# Mutating a nanobody against acyl-CoA thioesterase-1

Target, acyl-CoA thioesterase-1 from Rhodobacterales: MGKALAVGLFMGGPVWAEEVVVAALGDSLTHGYGLAPEKGFVPALERWLTAQGADVRLINAGVSGDTTQGGLARVGWTLTPEVDAMIVALGGNDVLRAIDPAVSRGNLAGIIEAARAQGVEILLVGMRAPLNYGAAYKEAFDGMYGALSEEYGVALAPDFFEGLRDVPTEEMGSVMQGDGLHPNAAGVERIVEALGPYVLQFVEGVD

Starting nanobody binder, numbered sequentially along its chain: QVQLQESGGGLVQPGGSLRLSCAASGTSRLGYNMGWYRQAPGKERELVASINLFDKLYYAESVEGRFTISRDNVKNTLYLQMNSLKPEDTAMYYCRDLLTGSWGQGTQVTVSS

The predicted pose of the binder on its target:
Amino acid sequence: MGKALAVGLFMGGPVWAEEVVVAALGDSLTHGYGLAPEKGFVPALERWLTAQGADVRLINAGVSGDTTQGGLARVGWTLTPEVDAMIVALGGNDVLRAIDPAVSRGNLAGIIEAARAQGVEILLVGMRAPLNYGAAYKEAFDGMYGALSEEYGVALAPDFFEGLRDVPTEEMGSVMQGDGLHPNAAGVERIVEALGPYVLQFVEGVD
Amino acid sequence: QVQLQESGGGLVQPGGSLRLSCAASGTSRLGYNMGWYRQAPGKERELVASINLFDKLYYAESVEGRFTISRDNVKNTLYLQMNSLKPEDTAMYYCRDLLTGSWGQGTQVTVSS
């Protein structure tokens, strides 16, 4: 007598009627570095989605410091049989280390290919490089997410930090931790408010 | 403890240029949310320019088009390029970490014929 799936409840209701299991593959931003466990990105996103009526469970597969190469190296064991979909938010550490965007793009392509081989849907989440490595670097890095989404036909949330971009610079302390790189709890809430609609649309499309 | 030190000030004629630098020590990283302030004799400190983590720029109206804030993460240095300098730009210039509130010691800029 295990739990029965409520398959019959789907006949007159929403397209999805059972829990969608989403792995969040990412770095310290995904992991929730510097925050109490319940204040991190993954738990905050899960609460937001649940408040919108989604039946989801998010698995935190963030590893602090991970580059796109680090994510690729562990994507295979992140894709357990229960995972229906995956959010990929990587590239910030590539930028911090000035990794060639062509290398980053190749690694993200490998992650997408691994997920497709397992029948797992992908939401790619974009990052933006600063101008301090030059305009050519920034253009190549920022553009790779849209290019991969188009090439592989995967969903895209164009900008992980969209919810913070309008914060006045003098007020960045209200949304960032003391290192100036990682959001605090309030910053995470703003990020989730901006990203949530993309993730909701994505999970509603997963069979 | 982060210590901020400005340099590059000096005496310049109207219409001239200077580039100010701000370097950090202590934990070895210059913050991502930085500002340049100035204080003329008898006046309050005022924000002149700022840059944040996302390269969002601000310039006071009095300096827009003449001053450029930038940073170089490799050299761990914040810059203020000041062009077309005017006598009213004469002030002590300070860099500030806008997250921690830390101030530099200041560097004097004097624009005089």

All the structures described, and every gain, loss or lack of change in binding, are computational estimates rather than measurements.

## Asn33Trp

The starting nanobody serves as the template, the best design so far, against which each variant is compared. Its Asn33, in CDR1, rests against the target's Met172 and is mutated here to tryptophan.

It would seem from the prediction that Asn33Trp leaves affinity for the target far lower. The variant has no reliable binding pose, so no new contacts can be assigned. Tryptophan often pairs well with methionine, but its double ring may need much more room than this site offers. The template keeps Asn33.

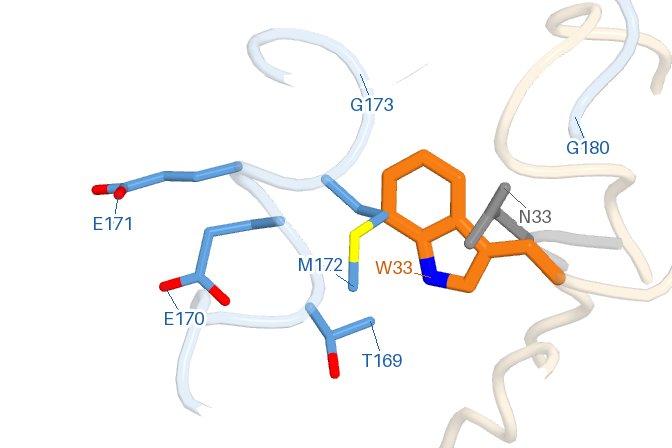
Asn33Trp near target residues Thr169 to Gly173 and Gly180, with the old side chain in gray, the new one in orange and the target's residues in blue. Throughout, dashed lines are the polar contacts of just the one model drawn; the text follows the consensus of the predictions, so the two can differ.

## Ile51Pro

Ile51, in the binder's CDR2, only grazes the target's Thr169. This variant replaces it with proline.

In the Ile51Pro variant, predicted recognition of the target is much poorer than in the template, and the complex cannot be modelled with confidence. So faint a contact hardly explains the loss. More probably proline, which restricts the backbone and lacks an amide hydrogen, disturbs the strand leading into the CDR2 loop. Ile51 stays.

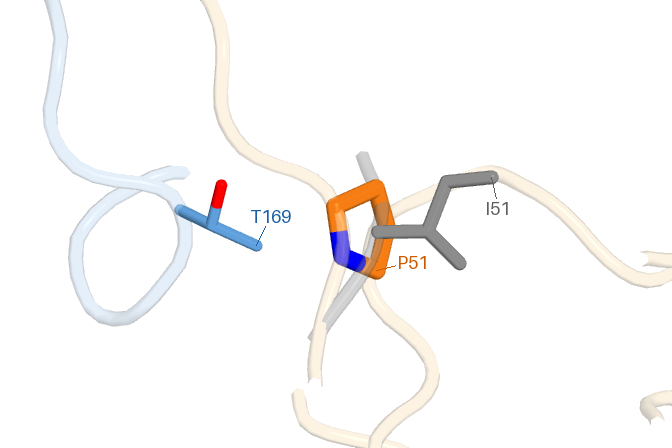
Ile51Pro beside the target's Thr169, with the variant superimposed on the template's pose.

## Asp55Pro

Asp55 of CDR2 lies against Pro130 in a target loop and forms a hydrogen bond with the backbone of the neighboring Leu131. Here it becomes proline.

The Asp55Pro variant is assessed next, and its computed binding is far weaker than the template's. No dependable pose emerges. Proline's side chain cannot form hydrogen bonds, and its ring may also force the CDR2 turn into another shape. The mutation is dropped.

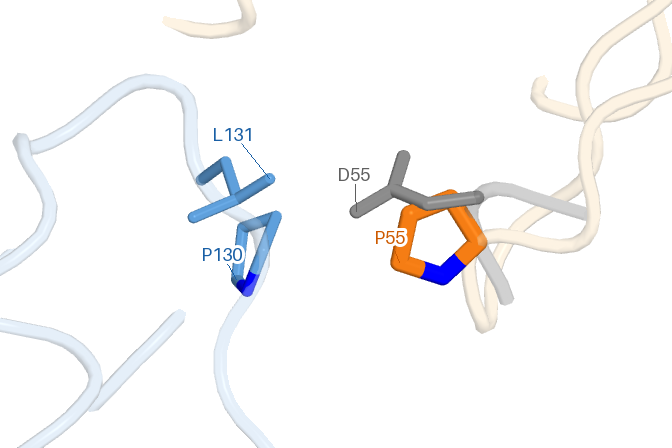
Asp55Pro with the target's Pro130 and Leu131.

## Lys56Met

The binder's Lys56, also in CDR2, brushes the target stretch from Arg165 to Thr169. Methionine has a similar length and flexibility but no charge.

The predicted effect of Lys56Met on affinity is strongly detrimental, and the variant's placement on the target is uncertain. The light contacts of lysine do not account for this. One possibility is that its positive charge suits a stretch containing Asp166 and exposed backbone carbonyls. Lys56 is retained.

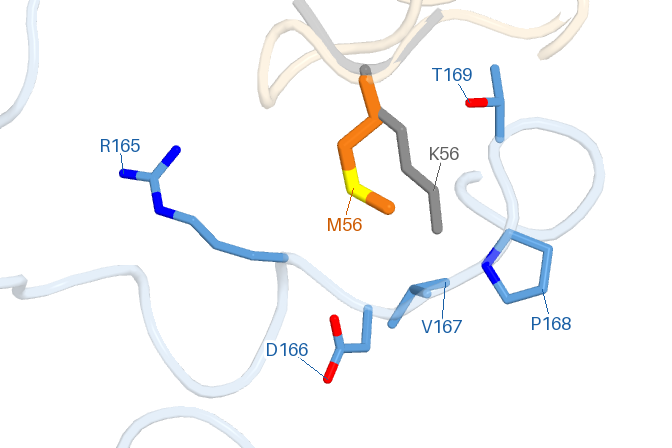
Lys56Met along target residues Arg165 to Thr169, with the variant overlaid on the template's pose.

## Asn33Ile

This variant exchanges the binder's Asn33, which touches the target's Met172, for isoleucine, a nonpolar residue much smaller than tryptophan.

If Asn33Ile is made, binding is expected to be much poorer, and no trustworthy pose is found. Sheer size is therefore unlikely to be the whole problem at this position. Both replacements remove the asparagine amide, which suggests that its compact shape and polarity matter even beside a methionine. Asn33 remains.

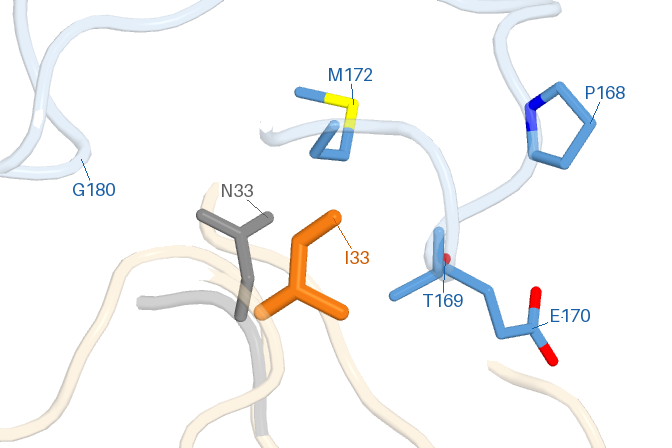
Asn33Ile, placed on the template's pose, near the target's Pro168, Thr169, Glu170, Met172 and Gly180.

## Asp55Thr

The binder's Asp55, which contacts the target's Pro130 and hydrogen-bonds to the Leu131 backbone, is changed to threonine.

The modelling suggests that Asp55Thr leaves affinity far lower, with no well-defined complex. Threonine can form hydrogen bonds, but its hydroxyl has less reach than a carboxylate and carries no charge. Like proline, it is also poorly suited to some turn conformations that aspartate adopts readily. Either the bond or the turn could be at stake, and Asp55 is kept.

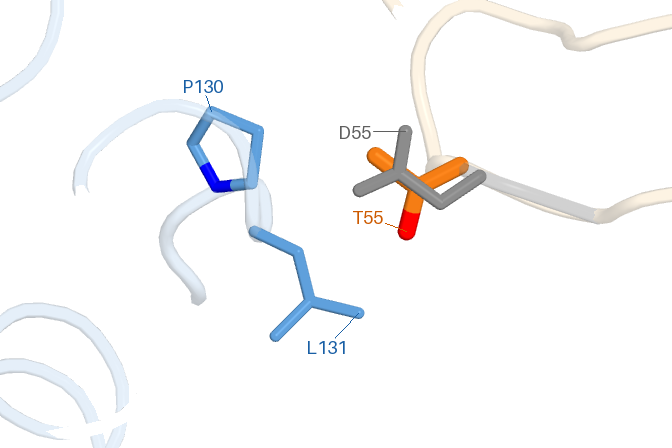
Asp55Thr next to target residues Pro130 and Leu131.

## Tyr58Lys

Tyr58, at the end of the binder's CDR2, makes no consistent contact with the target. It is mutated to lysine.

In the Tyr58Lys variant, predicted recognition is improved over the template. Lys58 forms a salt bridge with the target's Glu170, and elsewhere the framework residue Asn73 gains a hydrogen bond to the target's Asn132. The likely benefit is that a flexible polar side chain engages a target loop that the rigid ring did not. This variant becomes the template.

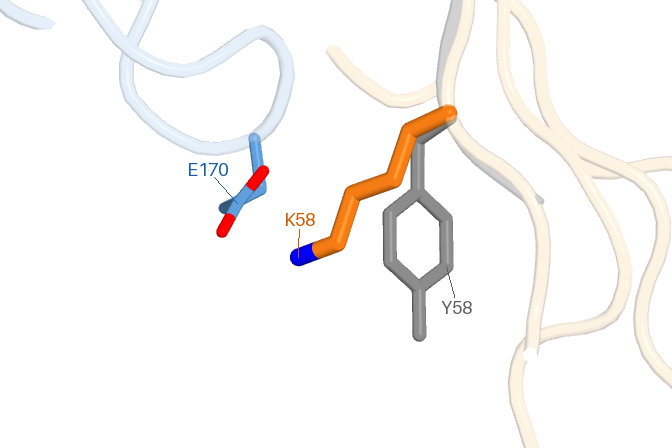
Tyr58Lys and the target's Glu170.

## Leu53Met

Leu53 in CDR2 leans on the target's Leu181. Methionine keeps the position hydrophobic while adding length and flexibility.

For the Leu53Met variant, computed binding is about on par with the template's. Met53 nestles against the target's Phe161, Met172 and Met176 instead of Leu181. It appears to trade one part of a hydrophobic patch for another, so touching more residues need not bring a gain. The template keeps Leu53.

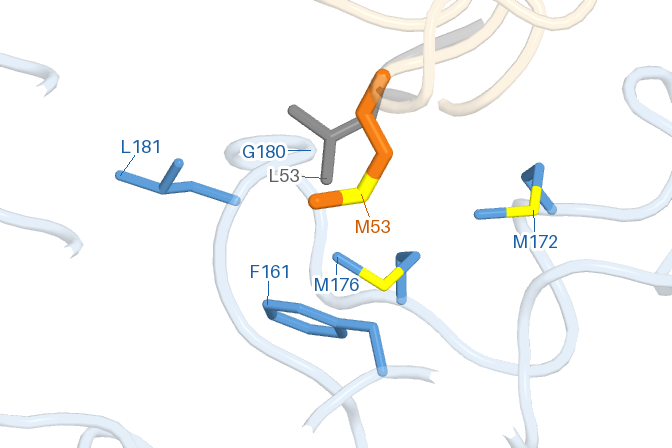
Leu53Met among the target's Phe161, Met172, Met176, Gly180 and Leu181.

## Phe54Glu

The binder's Phe54, in CDR2, sits against the target's Phe161 and the helical residues Leu164, Arg165 and Met172. This variant puts glutamate in its place.

The expected effect of Phe54Glu on affinity is severely detrimental, and no credible pose is obtained. Although glutamate could in principle pair with Arg165, the site is mostly nonpolar. Losing the ring probably removes important packing, and burying a charge there would add a further cost. Phe54 stays.

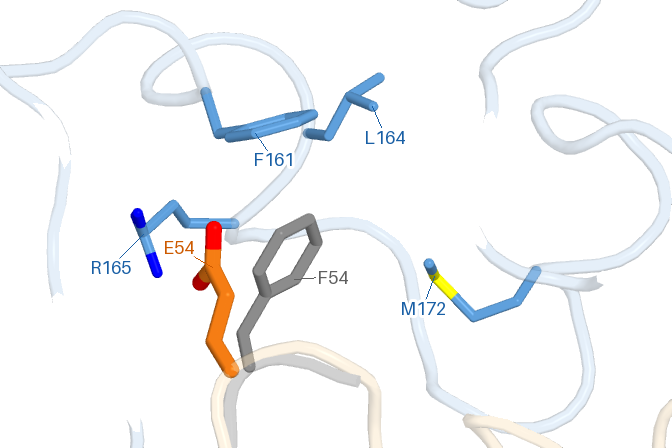
Phe54Glu, superimposed on the template's pose, with the target's Phe161, Leu164, Arg165 and Met172.

## Lys58Asn

The binder's Lys58, which forms the salt bridge with the target's Glu170, is replaced by the shorter, neutral asparagine.

If Lys58Asn is made, predicted binding is comparable to the template's. Asn58 gives up the salt bridge and hydrogen-bonds to the target's Thr169 instead. A positive charge thus seems dispensable here, provided the side chain makes a polar contact with this loop, as lysine and asparagine do and tyrosine does not. With no clear gain, Lys58 is retained.

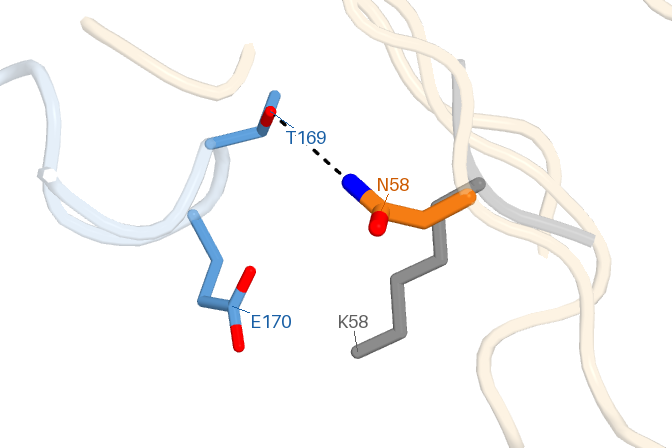
Lys58Asn beside the target's Thr169 and Glu170.

## Lys56His

Lys56 of the binder, in light contact with target residues Arg165 to Thr169, is mutated to histidine.

It would seem that Lys56His leaves predicted affinity lower. His56 skims only Thr169, losing touch with the rest of the stretch. Histidine is shorter than lysine and mostly uncharged at neutral pH. Together with the methionine result, this suggests that the position prefers a long side chain with a positive tip, although the contacts alone do not establish it. Lys56 remains.

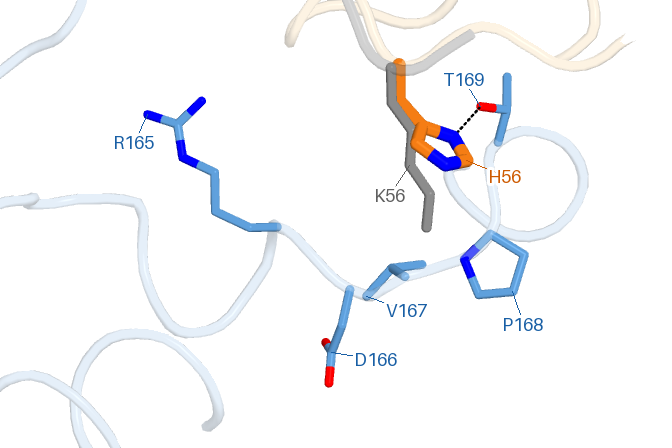
Lys56His along the target stretch from Arg165 to Thr169.

## Phe54Leu

Here leucine replaces the binder's Phe54, whose ring meets the target's Phe161, Leu164, Arg165 and Met172.

In the Phe54Leu variant, modelled recognition is far poorer than in the template, and the binder has no convincing position on the target. Since leucine fares badly just as glutamate does, hydrophobicity alone appears insufficient. The site probably needs the breadth of an aromatic ring, which can lie against both the helix and Phe161. Phe54 is kept.

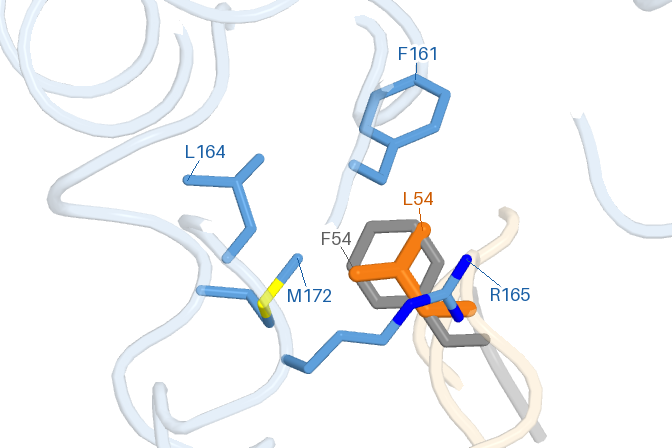
Phe54Leu amid the target's Phe161, Leu164, Arg165 and Met172.

## Leu99Val

In the current template, Leu99 of CDR3 contacts the target's Gly173 and Gly178. Valine shortens the side chain by one carbon.

When the Leu99Val variant is assessed, its predicted binding is stronger than the template's. Val99 keeps both glycine contacts and adds the target's Met172 and Gly180. Elsewhere in the binder, Asn33 gains a hydrogen bond to the Gly180 backbone, and Leu98 settles against the target's Thr169.

Glycines leave the target's backbone exposed, and a shorter side chain plausibly lets the nanobody sit closer to it, bringing nearby residues within reach. Leu99Val joins Tyr58Lys in the template.

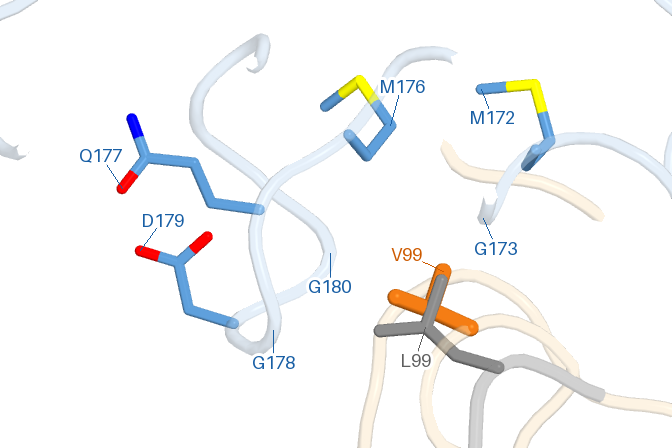
Leu99Val with the target's Met172, Gly173 and Met176 to Gly180.

## Ser50Val

Ser50, at the start of the binder's CDR2, makes only marginal contact with the target's Thr169. Valine replaces its hydroxyl with a slightly larger, nonpolar branch.

The predicted effect of Ser50Val on affinity is beneficial. Val50 packs against Thr169, and the surrounding contacts shift. The binder's Asn52 loses its hydrogen bond to Thr169 but meets Met172, the backbone of Lys56 gains a hydrogen bond to Thr169, and Leu98 reaches Glu170.

Threonine has a methyl group as well as a hydroxyl, so valine may fill a small gap beside it while another partner supplies the hydrogen bond. Ser50Val is carried into the template.

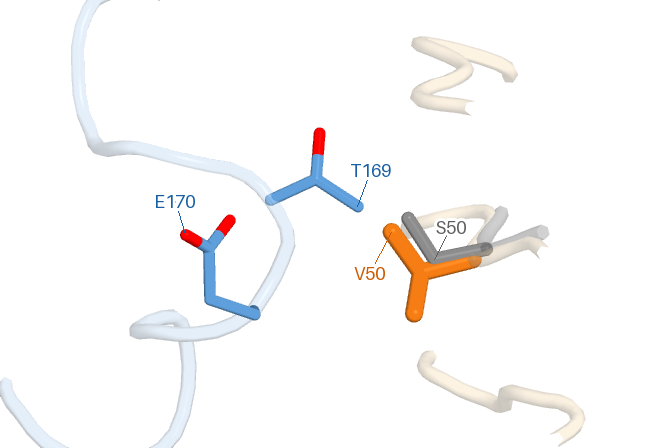
Ser50Val near the target's Thr169 and Glu170.

## Asn33Tyr

The binder's Asn33 now both touches the target's Met172 and hydrogen-bonds to the Gly180 backbone. This variant substitutes tyrosine.

If Asn33Tyr is made, binding is expected to be far poorer, and no reliable pose is found. Tyrosine has a polar hydroxyl, but it sits at the far end of a bulky ring, probably out of position for Gly180. All the substitutions tried here are consistent with a tight site that suits a small amide. The template is unchanged.

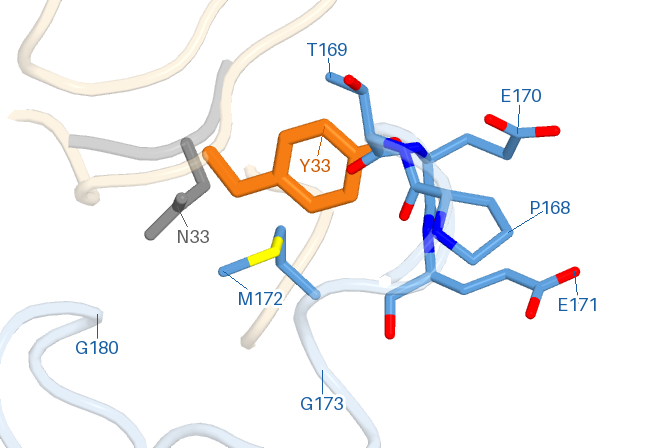
Asn33Tyr, overlaid on the template's pose, near target residues Pro168 to Gly173 and Gly180.

## The resulting design

The best design is Ser50Val/Tyr58Lys/Leu99Val. It is predicted to bind far better than the starting nanobody, and its interface is modelled with confidence.

Its sequence: QVQLQESGGGLVQPGGSLRLSCAASGTSRLGYNMGWYRQAPGKERELVAVINLFDKLKYAESVEGRFTISRDNVKNTLYLQMNSLKPEDTAMYYCRDLVTGSWGQGTQVTVSS

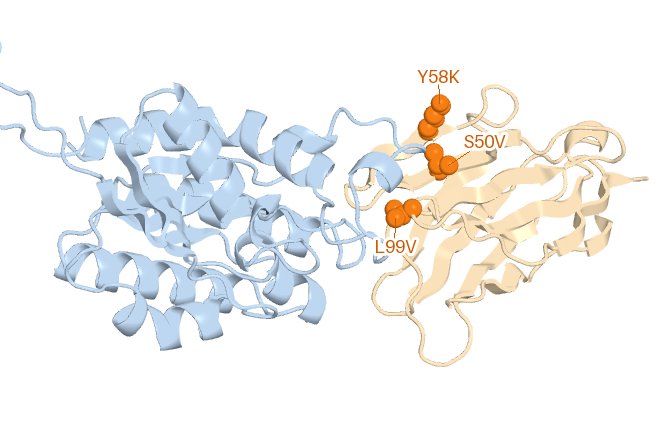
The whole final complex, with the target in pale blue, the binder in pale orange and the side chains that differ from the start as orange spheres.

## What this target wants from a binder

The predictions favor an interface led by CDR2. An aromatic Phe54 covers the target's Phe161, Leu164 and Arg165, while Asp55 bonds to the Leu131 backbone. The long, positive Lys56 is preferred too, and in the final model it hydrogen-bonds to the backbone of the target's Arg165. In CDR1, the small amide of Asn33 fits beside Met172 and bonds to the Gly180 backbone.

Around these anchors, the predictions favor compact nonpolar side chains, with Val50 against the target's Thr169 and Val99 against the glycine-rich surface from Met172 to Gly180. Binder position 58 does best with a polar residue that reaches Thr169 or Glu170, either lysine or asparagine. Position 53 accepts leucine or methionine on the hydrophobic patch.

The changes to avoid, on these predictions, are bulky or nonpolar residues at binder position 33, proline at 51, loss of the ring at 54, proline or threonine at 55, and methionine or histidine at 56.